User: The target is the molybdate ABC transporter substrate-binding protein from Spongiibacteraceae.

Target sequence: MIRIRQIGLLLSLLIGLSTAAAEQLSIAVASNFTAPMREIALEFEKTTGHQLRISYGSSGKFFAQISHGAPFQVFLSADQAKPAALCDAGLAVPASQFSYAIGALALWSPESNTVDEQGVILRTGNFNKLAIANPLLAPYGRAAVEVLKHLKLDEVTRDKWVTGENIAQTYQYVSTGNAEIGFVAVSQVIENGNLKSGSAWILPSDLYSPIKQDAVLLTSAKDNQVAKAFIAYLKGSEAQEIIRAYGYNVAETN

Starting minibinder sequence: DDDDEEDDEDYKKYKKQFKKLKKEIEENGLYNSEIVSKLFHLLLAVKRSGLKKLAKLISKYVELFD

A model of the two together, with the target as the first chain:
Amino acid sequence: MIRIRQIGLLLSLLIGLSTAAAEQLSIAVASNFTAPMREIALEFEKTTGHQLRISYGSSGKFFAQISHGAPFQVFLSADQAKPAALCDAGLAVPASQFSYAIGALALWSPESNTVDEQGVILRTGNFNKLAIANPLLAPYGRAAVEVLKHLKLDEVTRDKWVTGENIAQTYQYVSTGNAEIGFVAVSQVIENGNLKSGSAWILPSDLYSPIKQDAVLLTSAKDNQVAKAFIAYLKGSEAQEIIRAYGYNVAETN
Amino acid sequence: DDDDEEDDEDYKKYKKQFKKLKKEIEENGLYNSEIVSKLFHLLLAVKRSGLKKLAKLISKYVELFD
């Protein structure tokens, strides 16, 4: 009686131990990727049963936190340089670095007839303030200034620039009316291929250097199977469709 | 403790590098990816060296990057 029941109990405990691998995976995500990441996370958690703990914010703050030993397991940056530096320092797994998204830039207004599909308003100058993310610190701000220089409009518009600290504040300046127009991420104004509100010019990608956004597996999680499963999911076609639906480009994988 | 850090030869060297990189970034921004990459590498090197005061100073600047 006891011997047979104890063998069954031990087998149940061994099976239970092997199936108790559902973990809460800690992920740091650049704030421009908030909307697609919420949808990606929901689908990943639903299909795998794993839980994600996602922090959204500036990639610079996450880089500093990781350098101070913050226990993030995956980092989705707004650039390539921060992931590459972590790899070079042994804080991330070098083979894990990849571009998960290529950001896209839009000129946007919350008003429905202000920005046409060719951005004519930039040339007519019929605005008082143009919001731009800080071009010294923000990839989307750098891209915005590249567009203006390519169009030869950087000098004539310079005195109308209102500089946001990041792309989120830049969007807020435009959405609240502190600036009539601004350069924003397409992901802030497009959902499922449709403009949510207002009027926009989706900038041709040849007007600015690509905004490549890279992810890395952090060294503390190099053997973590949930982290590896998430990265594989992020590279997969289901995640790529979500990413494209928010106006990102996705590098051809494989 | 932190006051003694400023007398460290590595502290003086890294702080001089930080001032130079900060000036170049303020002039060129993200247009020069090599300078920006050097800033991120500098923070990690300063952290590895145990220079807590300088690491905090550089971190506050790095946190401004989007």

Expert: All the structures and binding effects here are computed predictions, not measurements.

User: The first candidate changes the binder's tyrosine 31 to aspartate and aspartate 66 to isoleucine. Tyr31 rests against the target's Arg142, while Asp66 hydrogen-bonds to its Leu137 and Ile167 backbones and touches Ala138 and Asn166. Do these loop replacements weaken binding?

Expert: Yes, predicted binding falls sharply, and no reliable pose emerges. Losing either the aromatic ring or the hydrogen-bonding carboxylate could be responsible.

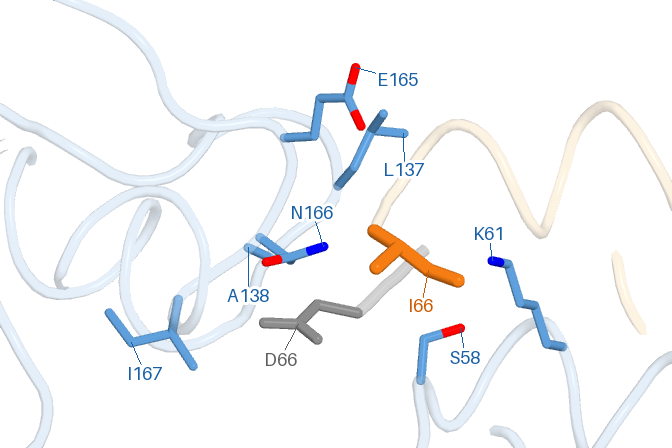
Aspartate 66 to isoleucine, overlaid on the earlier pose near the target's Leu137 and Ile167, with the old side chain gray, the new orange and target residues blue. Dashes in these pictures mark polar contacts in a single prediction; the text goes by what most predictions agree on, which may be fewer bonds.

User: Does glutamate 63 to asparagine make a better or worse binder? This helix 4 residue lies against the target's Lys61.

Expert: A much worse one, by prediction, with no dependable placement. Asparagine is shorter and less suited to helices, which may matter beside Lys61.

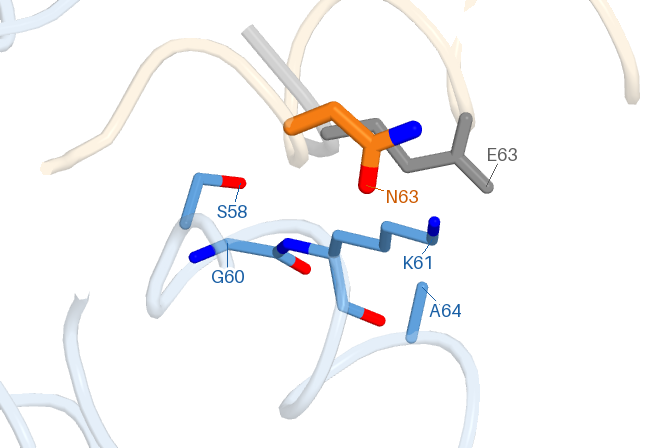
Glutamate 63 to asparagine, with the target's Lys61 and Ala64.

User: Are leucine 30 to asparagine and arginine 48 to leucine worth it? Leu30, in a loop, touches the target's Leu137; Arg48, in helix 3, has no lasting contact.

Expert: Probably not; a large predicted loss accompanies a changed pose. Asn30 finds no steady partner, and Leu48 grazes the target's Ala89. Lost hydrophobic contact at 30 is one possible cause.

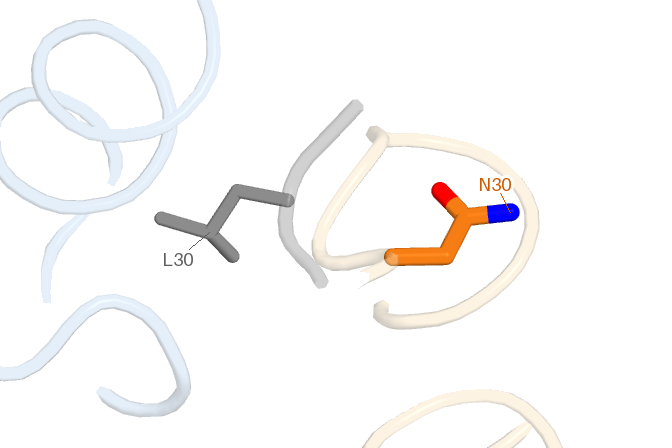
Leucine 30 to asparagine, with the old binder overlaid on the new pose and no target residue close enough to draw.

User: Leu44, in helix 3, sits against the target's Ser67. Is leucine 44 to arginine likely to reinforce the interaction?

Expert: No, it is predicted to undermine it severely. Arg44 only brushes the target's Ala89, though the binder's Tyr31 and Val36 gain contacts. A long, charged side chain probably fits this site poorly.

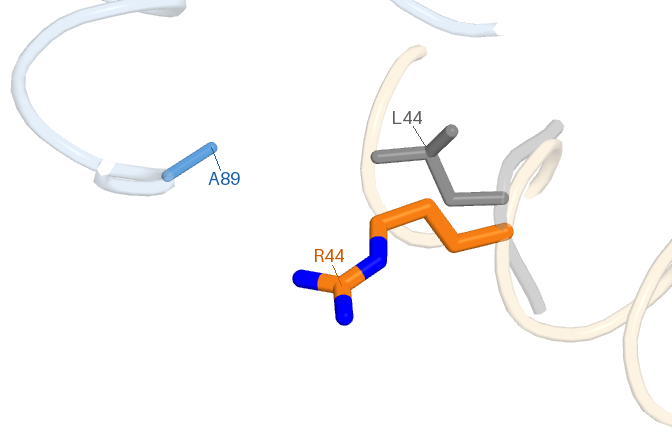
Leucine 44 to arginine near the target's Ala89, with the old binder overlaid on the new pose.

User: Predict how lysine 47 to histidine and serine 59 to leucine affect complex formation. From helices 3 and 4, both hydrogen-bond to the target's His68.

Expert: It is predicted to be strongly disfavoured. Both new residues touch His68, and Leu59 also meets the target's Ala64, but both hydrogen bonds disappear, as do contacts from the binder's Leu44 and Glu63. Packing may be a poor substitute for a polar partner to His68.

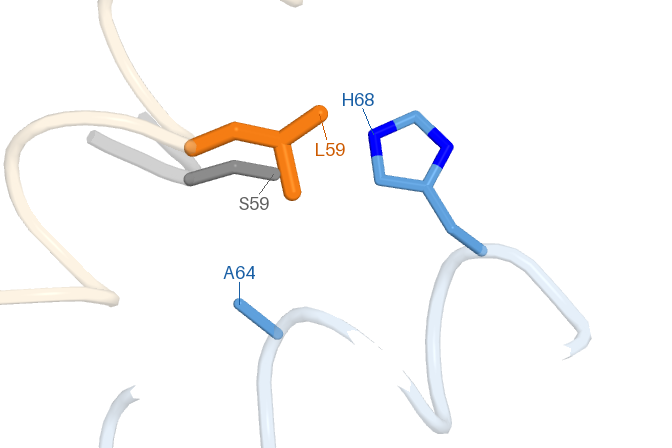
Serine 59 to leucine, with the target's Ala64 and His68.

User: Do glycine 29 to valine and leucine 44 to aspartate push affinity up or down? Gly29, in a loop, skims the target's Leu136, and Leu44 meets its Ser67.

Expert: Far down, in the prediction. Val29 makes only glancing contacts, Asp44 lies against the target's Ala89, and the binder's Leu30 and Asp66 lose contacts despite some new hydrogen bonds. A charge in largely nonpolar surroundings at 44 may contribute.

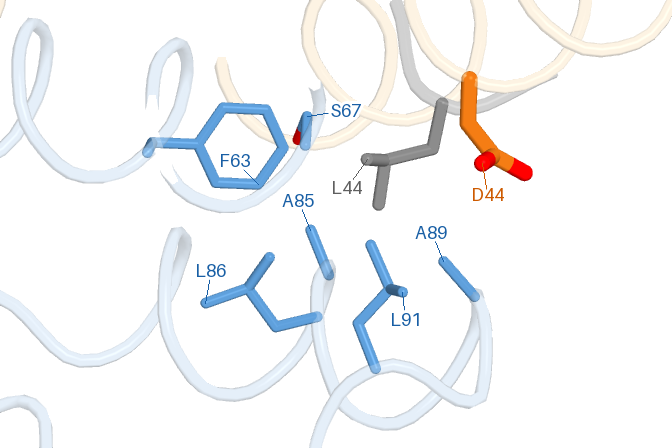
Leucine 44 to aspartate, with the target's Phe63, Ser67, Leu86 and Ala89.

User: Do arginine 48 to valine and aspartate 66 to tryptophan weaken binding? Arg48 lacks a steady partner, while Asp66 bonds to the target's Leu137 and Ile167.

Expert: Yes, greatly, according to the prediction, which settles on no trustworthy pose. A bulky ring may not fit at 66, though Val48 could share the blame.

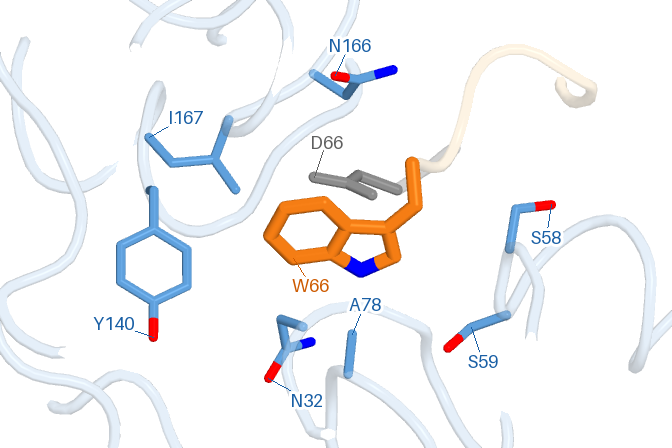
Aspartate 66 to tryptophan, with the target's Ser58, Asn166 and Ile167.

User: Better or worse with phenylalanine 65 to isoleucine? This loop residue touches the target's Leu137 and makes a backbone hydrogen bond with its Gly60.

Expert: Worse, by prediction. Ile65 keeps the bond but trades Leu137 for the target's Lys82. The flat ring probably fits better than a branched chain.

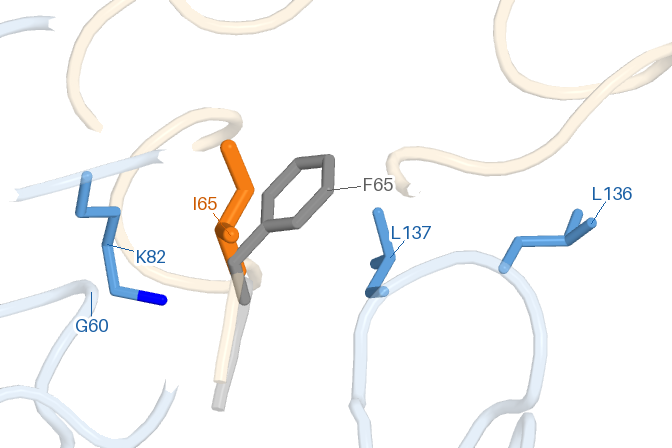
Phenylalanine 65 to isoleucine, with the target's Gly60, Lys82 and Leu137.

User: Is leucine 30 to tyrosine worth it, given that Leu30 touches the target's Leu137?

Expert: Probably, yes. A gain in binding is predicted, and this becomes the running best. Tyr30 lies against the target's Pro135 and Val145 and hydrogen-bonds to Lys149. A ring with a polar tip plausibly suits that mixed surface.

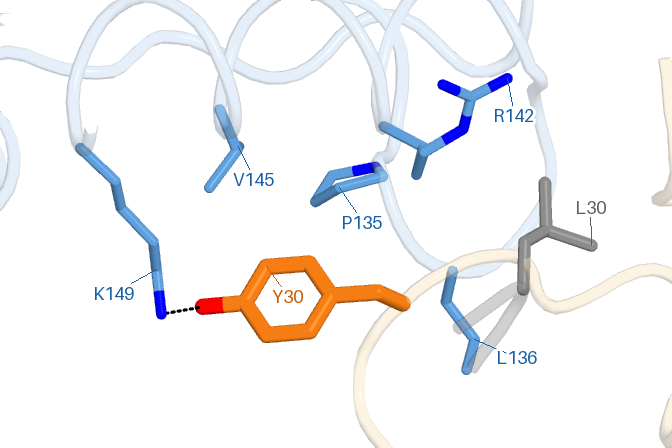
Leucine 30 to tyrosine near the target's Pro135, Val145 and Lys149, with the old binder overlaid on the new pose.

User: Leu64, in helix 4, also meets the target's Leu137. Would leucine 64 to methionine reinforce the interaction?

Expert: No, predicted binding stays about level, so Leu64 remains. Met64 keeps the contact, probably because it is similarly sized and nonpolar.

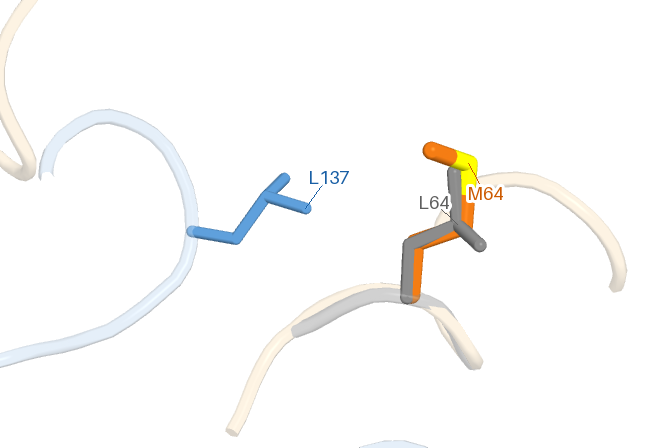
Leucine 64 to methionine, with the target's Leu137.

User: Predict complex formation with glutamate 63 to methionine and aspartate 66 to serine. In the running best, Glu63 touches the target's Lys61 and Ala64; Asp66 bonds to its Lys82, Leu137 and Ile167 and touches Ala138 and Asn166.

Expert: It is predicted to be disfavoured. Met63 keeps both contacts, while Ser66 loses Asn166 and the bond to Ile167. That suggests serine is too short, though the charge lost at 63 may also count.

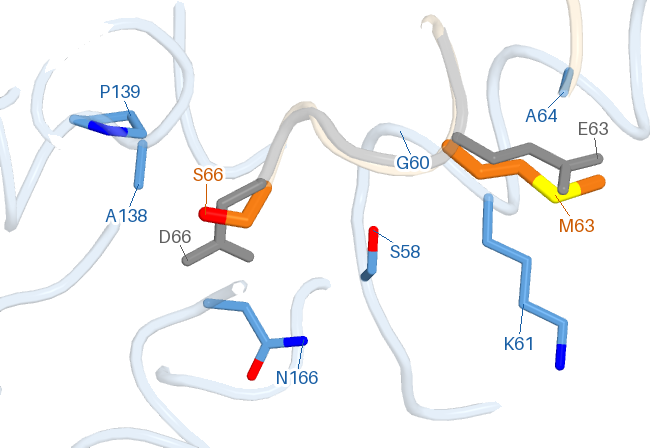
Glutamate 63 to methionine and aspartate 66 to serine, with the target's Lys61, Ala64, Ala138 and Asn166.

User: Do lysine 47 to valine and aspartate 66 to glutamate move affinity up or down? Lys47 touches the target's Ser67 and bonds to His68; Asp66 has the contacts just described.

Expert: Up, in the prediction, and both replacements enter the running best. Val47 keeps Ser67 but releases His68. Glu66 retains aspartate's contacts and adds packing against the target's Ile167, perhaps through its extra length. The binder's Tyr31 and Leu43 also gain contacts. Neither replacement can take sole credit.

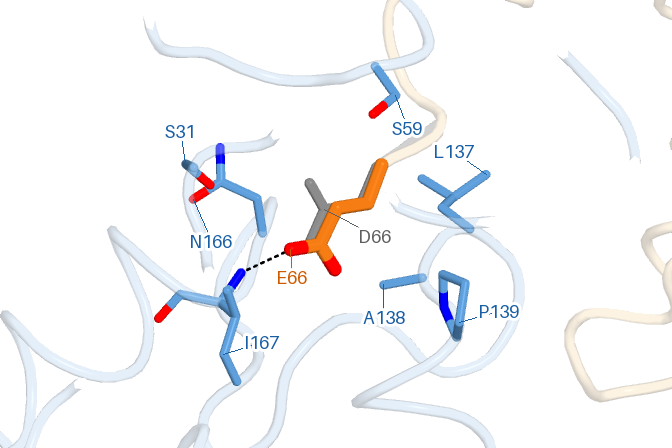
Aspartate 66 to glutamate, with the target's Leu137, Asn166 and Ile167.

User: Do leucine 44 to tyrosine and serine 59 to leucine weaken binding? Leu44 now nestles among the target's Phe63, Ser67, Ala85, Leu86 and Ala89, and Ser59 bonds to its His68.

Expert: Yes, the predicted drop is large. Tyr44 keeps only Ala89, Leu59 trades His68 for the target's Ala64, and the binder's Tyr30, Tyr31 and Phe40 each lose a contact. Crowding at 44 and the missing hydrogen bond are both plausible causes.

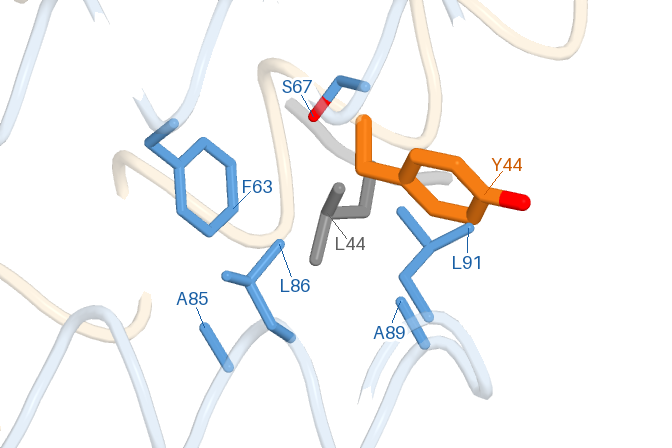
Leucine 44 to tyrosine, with the target's Phe63, Ser67, Leu86 and Ala89.

User: Better or worse with glycine 29 to arginine and glutamate 66 to phenylalanine? Gly29 skims the target's Pro135 and Leu136; Glu66 bonds to its Lys82, Leu137 and Ile167.

Expert: Much worse, by prediction, with no credible pose. This fits a dislike of hydrophobic bulk at 66, although Arg29 might also disturb its loop.

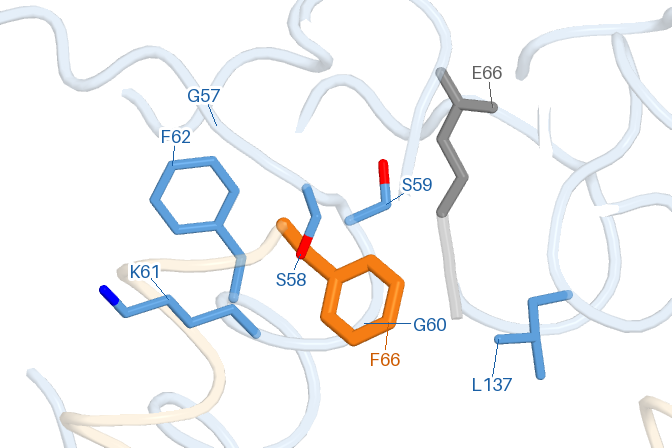
Glutamate 66 to phenylalanine, overlaid on the earlier pose near the target's Ser58, Lys61 and Leu137.

User: Is leucine 64 to methionine worth it on the current running best? Leu64 still touches the target's Leu137.

Expert: Not for binding; little change is expected, and leucine stays. Met64 again holds that contact, suggesting either side chain serves.

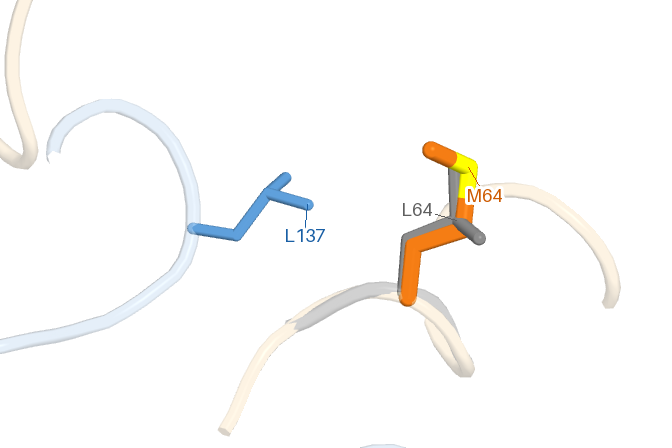
Leucine 64 to methionine, beside the target's Leu137.

User: Would leucine 44 to proline and glutamate 66 to aspartate reinforce the interaction? Leu44 fills the site between the target's Phe63 and Ala89, and Glu66 both touches and bonds to its Ile167.

Expert: No, it is predicted to stay much the same, and the running best stands. Pro44 keeps only Phe63 and Ala89; Asp66 keeps the hydrogen bonds but loses the Ile167 packing. Proline usually strains a helix, but being compact and nonpolar may help, as may new contacts from the binder's Ile25, His41 and Val62.

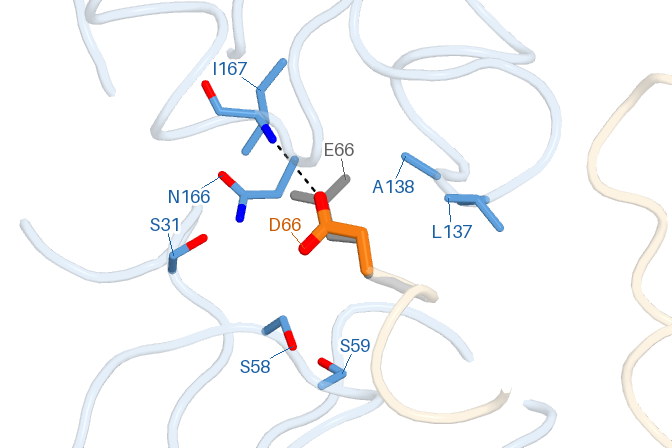
Glutamate 66 to aspartate, with the target's Leu137, Asn166 and Ile167.

User: Predict complex formation with phenylalanine 65 to leucine. Phe65 still bonds to the target's Gly60 and touches Leu137.

Expert: It is predicted to be disfavoured, so Phe65 stays. Leu65 keeps both interactions and adds a backbone hydrogen bond to the target's Ser58, so the contacts don't explain the loss.

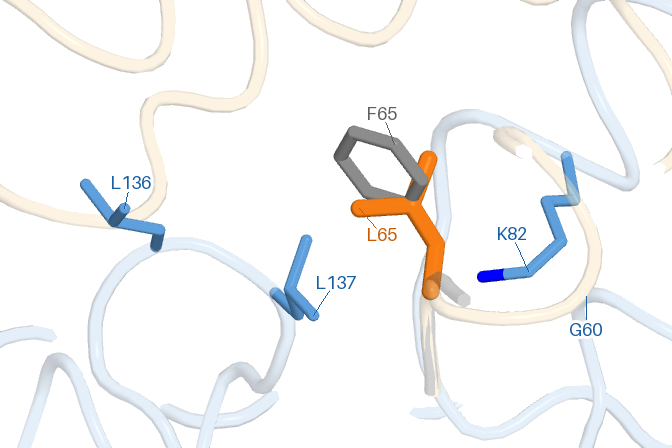
Phenylalanine 65 to leucine, with the target's Gly60 and Leu137.

User: Which design is best overall, and what does this target want?

Expert: The design carrying Tyr30, Val47 and Glu66, predicted to bind far better than the start: DDDDEEDDEDYKKYKKQFKKLKKEIEENGYYNSEIVSKLFHLLLAVVRSGLKKLAKLISKYVELFE

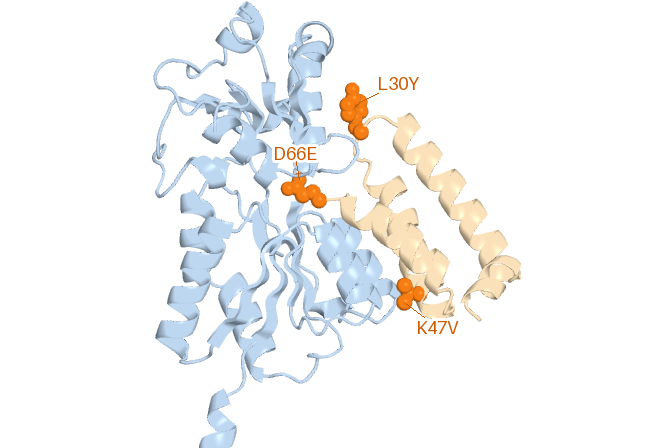
The final complex, with the target pale blue, the binder pale orange and side chains that differ from the start as orange spheres.

The predictions favor aromatic loop residues on the binder: tyrosines at 30 and 31, which in this design both lie against the target's Pro135 and Arg142, and phenylalanine at 65 against its Leu137. Leucine or methionine serves at 64. Position 66 favors an acidic residue that can hydrogen-bond to the backbone of the target's Ile167.

On the binder's helices, they favor a modest nonpolar side chain at 44, alongside Phe40 and Leu43, covering the target's Phe63 and its neighbours. Valine suits 47, at least together with Glu66. The binder's Ser59 and His41 supply hydrogen bonds to the target's His68 and Asp88, and Glu63 lies against its Lys61.

Single replacements argue against arginine at 44, asparagine at 63, and isoleucine or leucine at 65. Less certainly, because they come only in pairs, the predictions discourage aspartate or tyrosine at 44, leucine at 59, and serine or bulky hydrophobic residues at 66.